Engineer: The target is a DUF6626 family protein from Sphingomonadaceae, and the sequence shown may be only one domain of it. The binder is a nanobody of 112 residues. Both chains are numbered sequentially as written, so the nanobody numbers don't follow an antibody scheme.

Target sequence: MIVDDIYTFFRAVGATSSHAQFSVQHMGHSRRYYDYLRCSRAQPNVRAVLRLALTLLDMALDSDLTPDQNRRASGLGKRAFAYVIRRCRPNHPSKR

Starting nanobody: EVQLVESGGGLVQAGGSLRLSCVASGIITDSNALAWYRQPPGNERDWVATIYAKFEIYADSVKGRFTVSRDNAKNTLYLQMNSLEPEDTATYYCWDFLKGIWGQGTLVTVSS

Predicted starting complex, target first:
Amino acid sequence: MIVDDIYTFFRAVGATSSHAQFSVQHMGHSRRYYDYLRCSRAQPNVRAVLRLALTLLDMALDSDLTPDQNRRASGLGKRAFAYVIRRCRPNHPSKR
Amino acid sequence: EVQLVESGGGLVQAGGSLRLSCVASGIITDSNALAWYRQPPGNERDWVATIYAKFEIYADSVKGRFTVSRDNAKNTLYLQMNSLEPEDTATYYCWDFLKGIWGQGTLVTVSS
């Protein structure tokens, strides 16, 4: 699940310290949202994944990360954007 | 509040080129995630390209032929379309992911 890979990366670079912080700060949902996704295997909200994608792409431009971390951030960000794009449909813009 | 207005569409022969513009009524910065979508006649809207900061992401069907760019000073998003094919015939729309705003569209017709 793309969100798990993003969480693991955020932990590795110090961008988050807990599931609750990740849910609130980076996904814009309740403290239990990430736990909910993991337990239920529900598809994540499109707007939450968009926030993650933009944060990752911003990290890929950050000079404070190593080149390897920047490359990982870029790759994850593009994967997250692909999720958003697949769910954004003509005449029915994503509300998620 | 932002409105998006596309222009530059028209009739072009296969193999030709066209540049589309999308002018925003508000300020465009590198923090805007902007895209081009297209709607072929009788079909659903399909994603074409996205630009965010310096990142450009393209649909496989247009890679190497289309280039998305932006001029923040003019609040304008561009789509340069080269090597046009009849299947590129569509109404082209610009889209702001964060604001959820579509433009009115500009028609591109590629003849054989």

How does the starting design sit?

Analyst: Every structure and every binding outcome we discuss is a computer prediction; none of it has been measured. In the model, the nanobody covers a greasy face formed by the target's helices, and its edge reaches a neighbouring loop. From CDR2, Tyr52 lies against target Leu54, Leu57 and Asp58 and hydrogen-bonds to Asp58. Phe55 covers target Leu57 and Leu61, Lys54 also touches Leu61, and Thr50 and Ile57 meet target Phe81. From CDR3, Phe97 sits among target Leu50, Phe81 and Val84, while Leu98 touches Leu50 and Leu54. Ala33 in CDR1 adds a small contact with Leu54. At the edge, framework residues Arg45 and Trp102 rest on target Pro90 and Pro93. This design is our first template.

Engineer: Begin in CDR2. Does Phe55Gly give the target a stronger predicted partner than the template?

Analyst: No, a much weaker one, by prediction. Phe55 covers target Leu57 and Leu61, whereas the model finds no reliable placement for the glycine variant. The likely reason is that glycine has no side chain with which to cover those leucines. The template stays as it is.

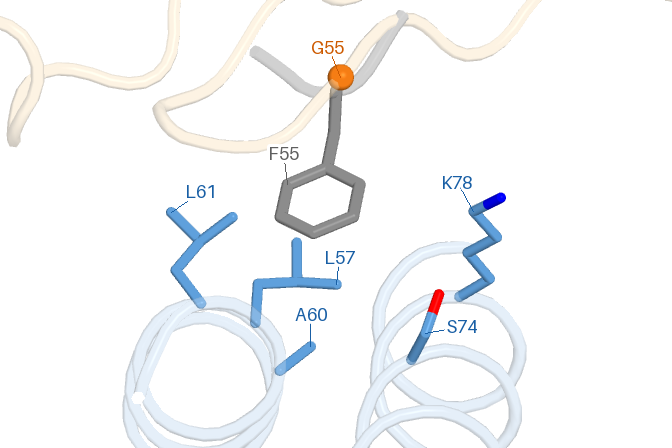
Close-up of Phe55Gly laid onto the earlier design's pose, with the old side chain gray, the new residue orange, and target residues Leu57, Ala60, Leu61, Ser74 and Lys78 blue. Throughout, dashed lines are the polar contacts of just the one model drawn; the text follows the consensus of the predictions, so the two can differ.

Engineer: Now CDR3. Good or bad for predicted binding: Phe97His?

Analyst: Neither good nor bad; the prediction is about level with the template. Phe97 touches target Leu50, Phe81 and Val84, and His97 keeps only the Phe81 contact. Histidine is still aromatic, which may be enough to hold its place beside Phe81. The substitution isn't carried forward.

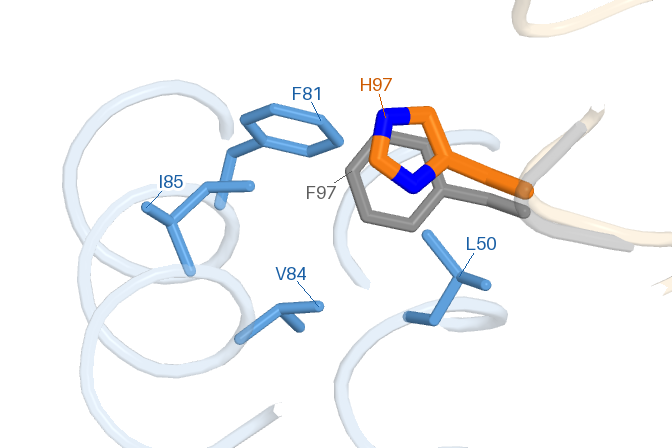
Close-up of Phe97His, with target residues Leu50, Phe81, Val84 and Ile85.

Engineer: A double substitution next, one in CDR2 and one in CDR3. Is predicted binding enhanced by Ile57Leu + Phe97Asp?

Analyst: No, it is strongly diminished in the prediction. In the template, Ile57 rests on target Phe81, and Phe97 sits among Leu50, Phe81 and Val84. With both changes, the complex can't be placed with confidence. A negative charge is probably unwelcome among those greasy residues, but the pair doesn't show how much Leu57 contributes. The template is unchanged.

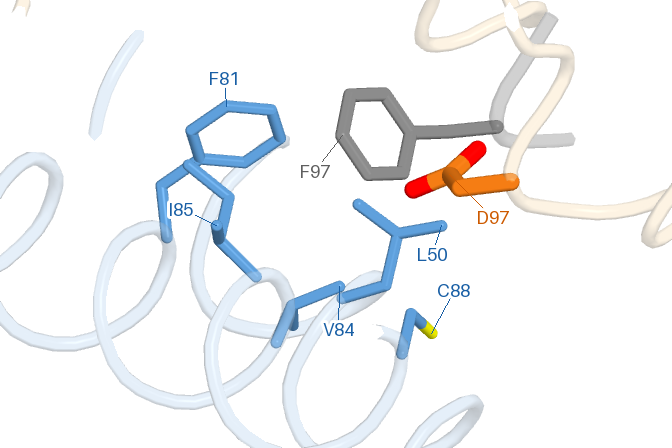
Close-up of Phe97Asp, with target residues Leu50, Phe81, Val84, Ile85 and Cys88.

Engineer: Back to CDR2 alone. Does Tyr52Val make a stronger predicted partner than the template?

Analyst: No, a far weaker one is expected. Tyr52 lies along target Leu54, Leu57 and Asp58 and hydrogen-bonds to Asp58. The valine variant has no dependable pose. Valine is smaller and has no hydroxyl, so it probably can't replace both the greasy contact and the polar one. We keep Tyr52.

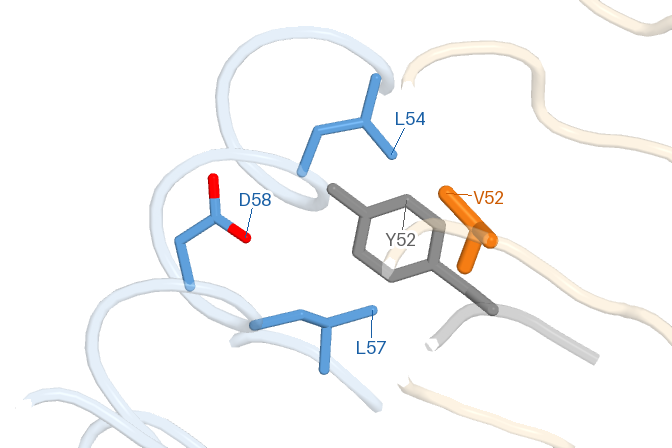
Close-up of Tyr52Val, with target residues Leu54, Leu57 and Asp58.

Engineer: In CDR1, good or bad for predicted binding: Ala33Val?

Analyst: Neither; the computed result is about the same. Val33 keeps the contact with target Leu54 and adds one with Phe81. Meanwhile Phe97 gives up Leu50 and Val84 but picks up Ile85, and Leu98 loses Leu50. The slightly larger side chain seems to trade contacts rather than add to them overall. Ala33 stays in the template.

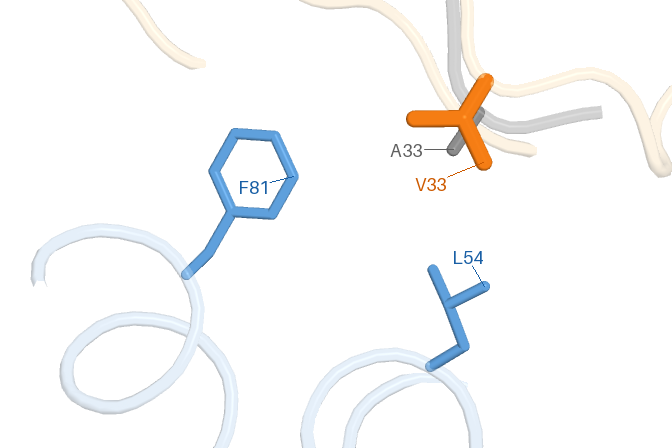
Close-up of Ala33Val, with target residues Leu54 and Phe81.

Engineer: Another pair across CDR2 and CDR3: is predicted binding enhanced by Phe55Met + Phe97Trp?

Analyst: No, it is predicted to be greatly diminished. Phe55 covers target Leu57 and Leu61, and Phe97 touches Leu50, Phe81 and Val84. Neither replacement settles into a trustworthy position. Methionine lacks the aromatic ring and tryptophan is bulkier, so either could be responsible, and this round can't separate them. Neither is carried forward.

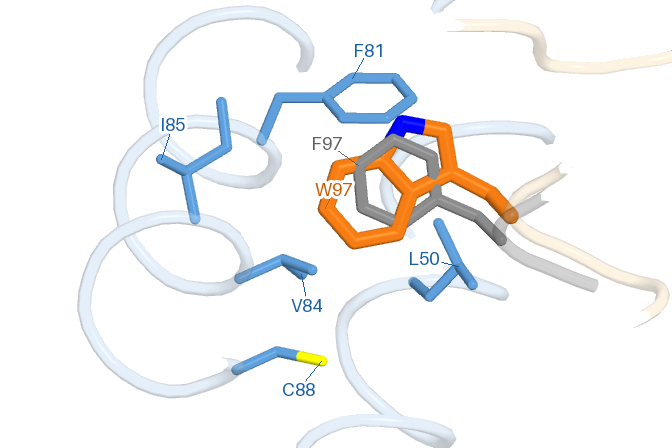
Close-up of Phe97Trp, with target residues Leu50, Phe81, Val84, Ile85 and Cys88.

Engineer: Position 57 again, by itself this time. Does Ile57Met give the target a stronger predicted partner than the template?

Analyst: Yes, a stronger one, according to the prediction. Ile57 touches only target Phe81, while Met57 touches Phe81 and Lys78. Methionine's longer, more flexible chain plausibly lets it cover more of the surface. Met57 enters the template.

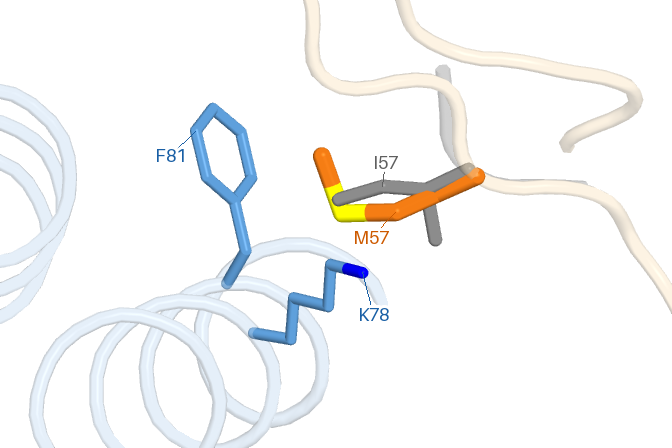
Close-up of Ile57Met, with target residues Lys78 and Phe81.

Engineer: With Met57 in place, good or bad for predicted binding: Leu98Asp in CDR3?

Analyst: Bad, with a large predicted loss. Leu98 rests against target Leu50 and Leu54. Asp98 loses both contacts, and what remains is a hydrogen bond from its backbone to target Arg47. A charged side chain is likely a poor substitute for a greasy one beside two leucines. Leu98 stays.

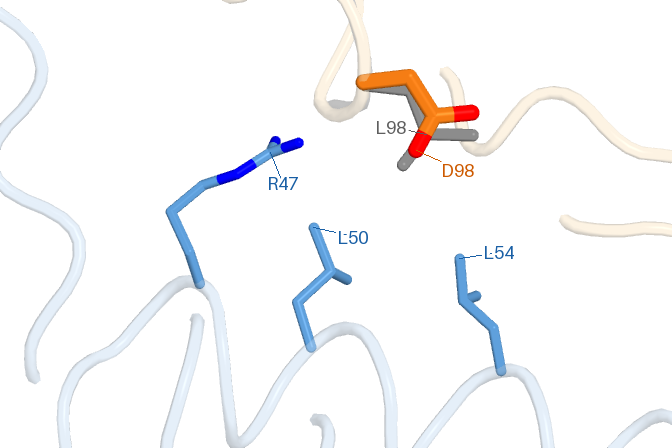
Close-up of Leu98Asp, with target residues Arg47, Leu50 and Leu54.

Engineer: Two aromatic swaps in CDR2: is predicted binding enhanced by Tyr52Phe + Phe55Trp?

Analyst: No, it is heavily diminished in the prediction. Tyr52 contacts target Leu54, Leu57 and Asp58 and hydrogen-bonds to Asp58; Phe55 touches Leu57, Leu61 and Ser74. The model gives no firm placement for the pair. Phe52 lacks the hydroxyl and Trp55 is larger than phenylalanine, so both are suspects and neither is isolated. The template keeps Tyr52 and Phe55.

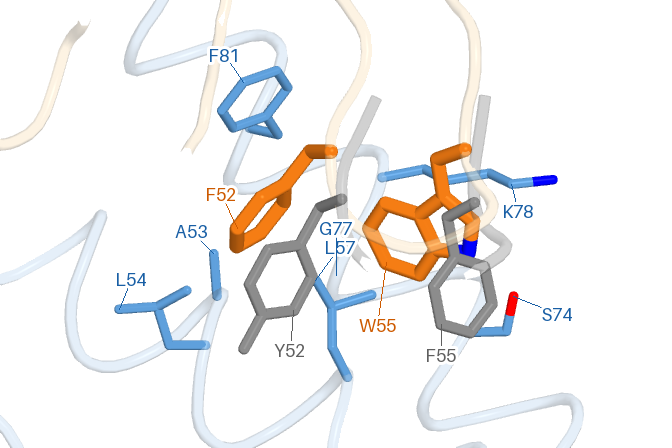
Close-up of Tyr52Phe and Phe55Trp, with target residues Ala53, Leu54, Leu57, Ser74, Gly77, Lys78 and Phe81.

Engineer: Does Met57Leu + Leu98Phe make a stronger predicted partner than the template?

Analyst: No, a far weaker one, as modelled. Met57 touches target Lys78 and Phe81, and Leu98 touches Leu50 and Leu54. Both new side chains are greasy too, yet no dependable pose emerges. Phe98 may be too bulky for its spot, but the contacts don't settle the matter. Met57 and Leu98 remain.

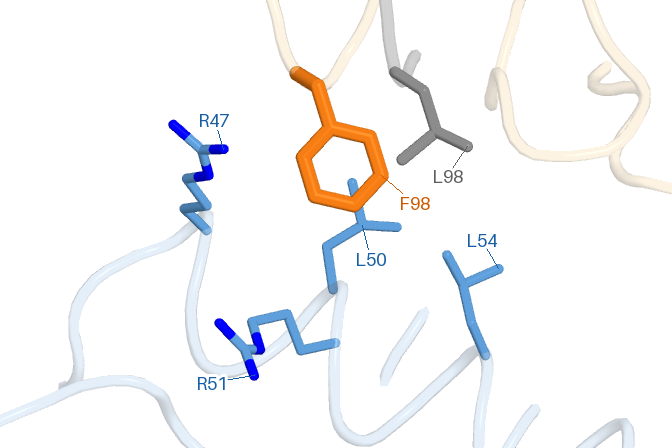
Close-up of Leu98Phe, with target residues Arg47, Leu50, Arg51 and Leu54.

Engineer: Good or bad for predicted binding: Tyr52Leu + Phe97Trp?

Analyst: Bad, and by a wide predicted margin. Tyr52 has its contacts with target Leu54, Leu57 and Asp58, including the hydrogen bond, while Phe97 touches Phe81 and Val84. The variant can't be positioned reliably. Like valine, leucine can't supply tyrosine's hydroxyl, which is one plausible cause, though Trp97 changes at the same time. The template holds.

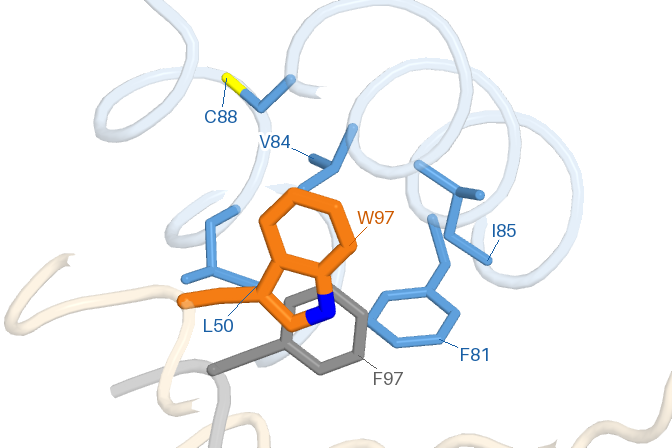
Close-up of Phe97Trp, with target residues Leu50, Phe81, Val84, Ile85 and Cys88.

Engineer: Position 53 is in CDR2, beside Tyr52. Is predicted binding enhanced by Ala53Arg + Phe97Trp?

Analyst: Yes, the prediction has it enhanced. Ala53 makes only a marginal contact with target Leu61; Arg53 rests on Leu61 and forms a salt bridge with Asp58. Phe97 touches Phe81 and Val84, while Trp97 reaches Leu50, Phe81, Val84, Ile85 and Cys88. Leu98 lets go of Leu50. An added opposite charge and a larger aromatic surface both look helpful, but the round doesn't divide the credit. Arg53 and Trp97 join Met57 in the template.

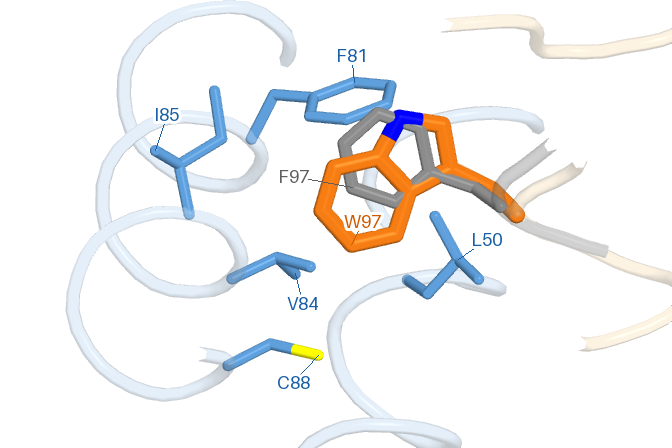
Close-up of Phe97Trp, with target residues Leu50, Phe81, Val84, Ile85 and Cys88.

Engineer: Over in CDR1, does Ser31Lys + Asn32Ser give the target a stronger predicted partner than the template?

Analyst: Yes, a stronger one is predicted. Neither original residue has a steady contact with the target. Lys31 now lies against target Asp58 and forms a salt bridge with it, whereas Ser32 still touches nothing consistently. Elsewhere, Arg53 gains a salt bridge with Asp62, and Phe55 gains contact with Ser74. The new positive charge near acidic residues is the likelier source of the gain, though the two changes aren't tested apart. Both enter the template.

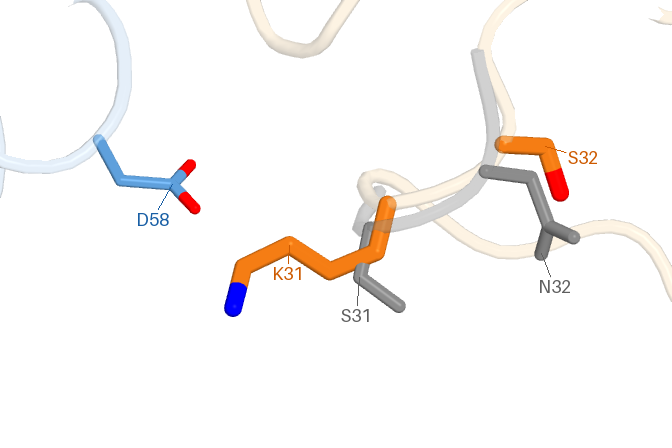
Close-up of Ser31Lys and Asn32Ser, with target residue Asp58.

Engineer: Good or bad for predicted binding: Tyr52Phe + Leu98Asp?

Analyst: Bad, with a large predicted drop. Phe52 keeps tyrosine's contacts with target Leu54, Leu57 and Asp58 but loses the hydrogen bond. Leu98 touches Leu54, while Asp98 has only fleeting contact with Arg47 and Leu54. Lys31 also loses Asp58, and Arg53 loses its salt bridge with Asp62. Asp98 alone is already predicted to be very costly, so it probably matters here too; the share due to Phe52 stays unknown. Neither is kept.

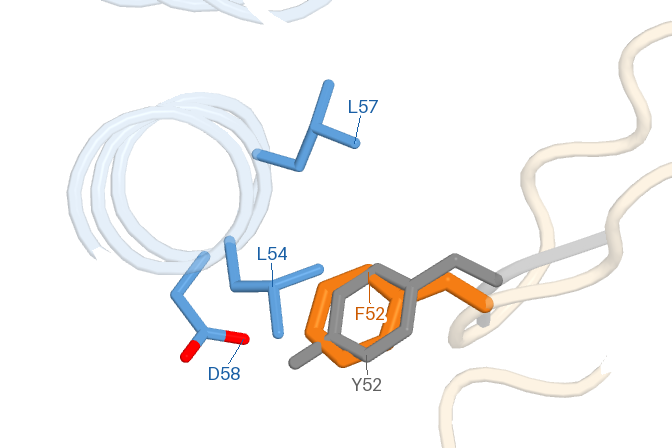
Close-up of Tyr52Phe, with target residues Leu54, Leu57 and Asp58.

Engineer: Still in CDR2, is predicted binding enhanced by Lys54Val?

Analyst: No, it is essentially unaltered in the prediction. Lys54 and Val54 both touch target Leu61. The framework salt bridge between binder Glu44 and target Arg89 disappears from the model, without a clear predicted cost. It seems that a greasy contact with Leu61 is enough here and the lysine's charge adds little. Lys54 stays.

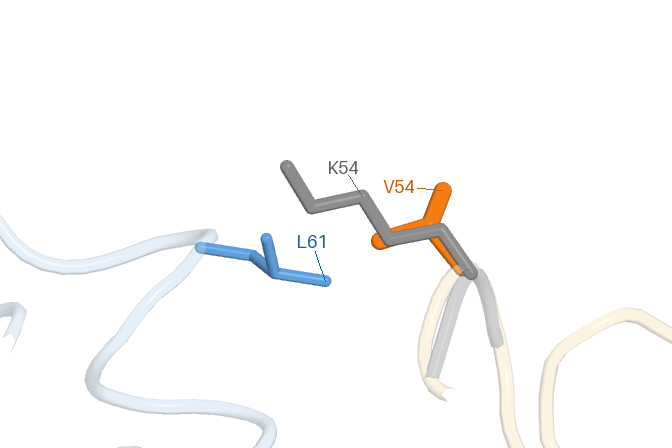
Close-up of Lys54Val, with target residue Leu61.

Engineer: Does Arg53Phe make a stronger predicted partner than the template?

Analyst: No, a weaker one, by a plain predicted margin. Arg53 forms salt bridges with target Asp58 and Asp62 and rests on Leu61; Phe53 keeps only Leu61. Glu44 also loses its salt bridge with target Arg89, and Phe55 loses Ser74. Phenylalanine has no charge to offer the two acids, which probably explains much of the drop. Arg53 remains.

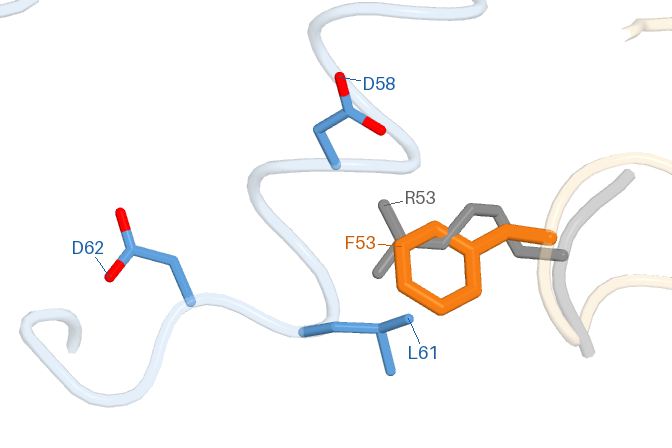
Close-up of Arg53Phe, with target residues Asp58, Leu61 and Asp62.

Engineer: Which design finishes as the overall best?

Analyst: The template from the Ser31Lys + Asn32Ser round. It carries those two substitutions plus Ala53Arg, Ile57Met and Phe97Trp, and it is predicted to bind far better than the starting design.

Final nanobody: EVQLVESGGGLVQAGGSLRLSCVASGIITDKSALAWYRQPPGNERDWVATIYRKFEMYADSVKGRFTVSRDNAKNTLYLQMNSLEPEDTATYYCWDWLKGIWGQGTLVTVSS

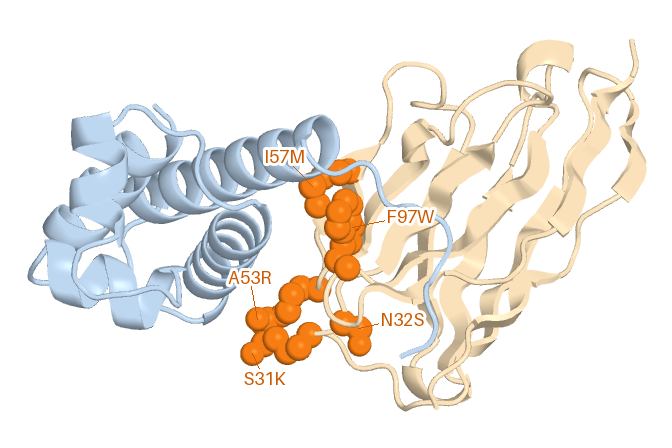
The whole final complex, with the target pale blue, the binder pale orange, and the side chains that differ from the start shown as orange spheres.

Engineer: So what does this target want from a binder?

Analyst: The predictions favor greasy side chains over the helical face, with positive charge placed beside its acids.

At position 52, they favor tyrosine, which combines contact with target Leu54 and Leu57 and a hydrogen bond to Asp58. Valine alone is very costly; leucine and phenylalanine appear only in losing pairs.

At position 55, they favor phenylalanine against target Leu57 and Leu61. Glycine is very costly. Methionine and tryptophan also fail, but only alongside other changes.

At position 98, leucine suits the contact with target Leu54, and aspartate should be avoided. Phenylalanine is doubtful, since it is tried only with Met57Leu.

At position 97, a broad aromatic suits target Phe81, Val84, Ile85 and Cys88. Histidine roughly matches phenylalanine, and tryptophan belongs to a winning pair, though it also appears in two losing ones. Aspartate looks unwise, on the evidence of one pair.

At position 57, methionine beats isoleucine beside target Phe81. Leucine appears only in losing pairs.

At position 53, arginine suits target Asp58 and Asp62, and swapping it for phenylalanine costs predicted affinity. Lysine at position 31 probably helps in the same way, though it arrives together with Ser32.

Positions 33 and 54 look tolerant: valine at either one leaves the prediction about level.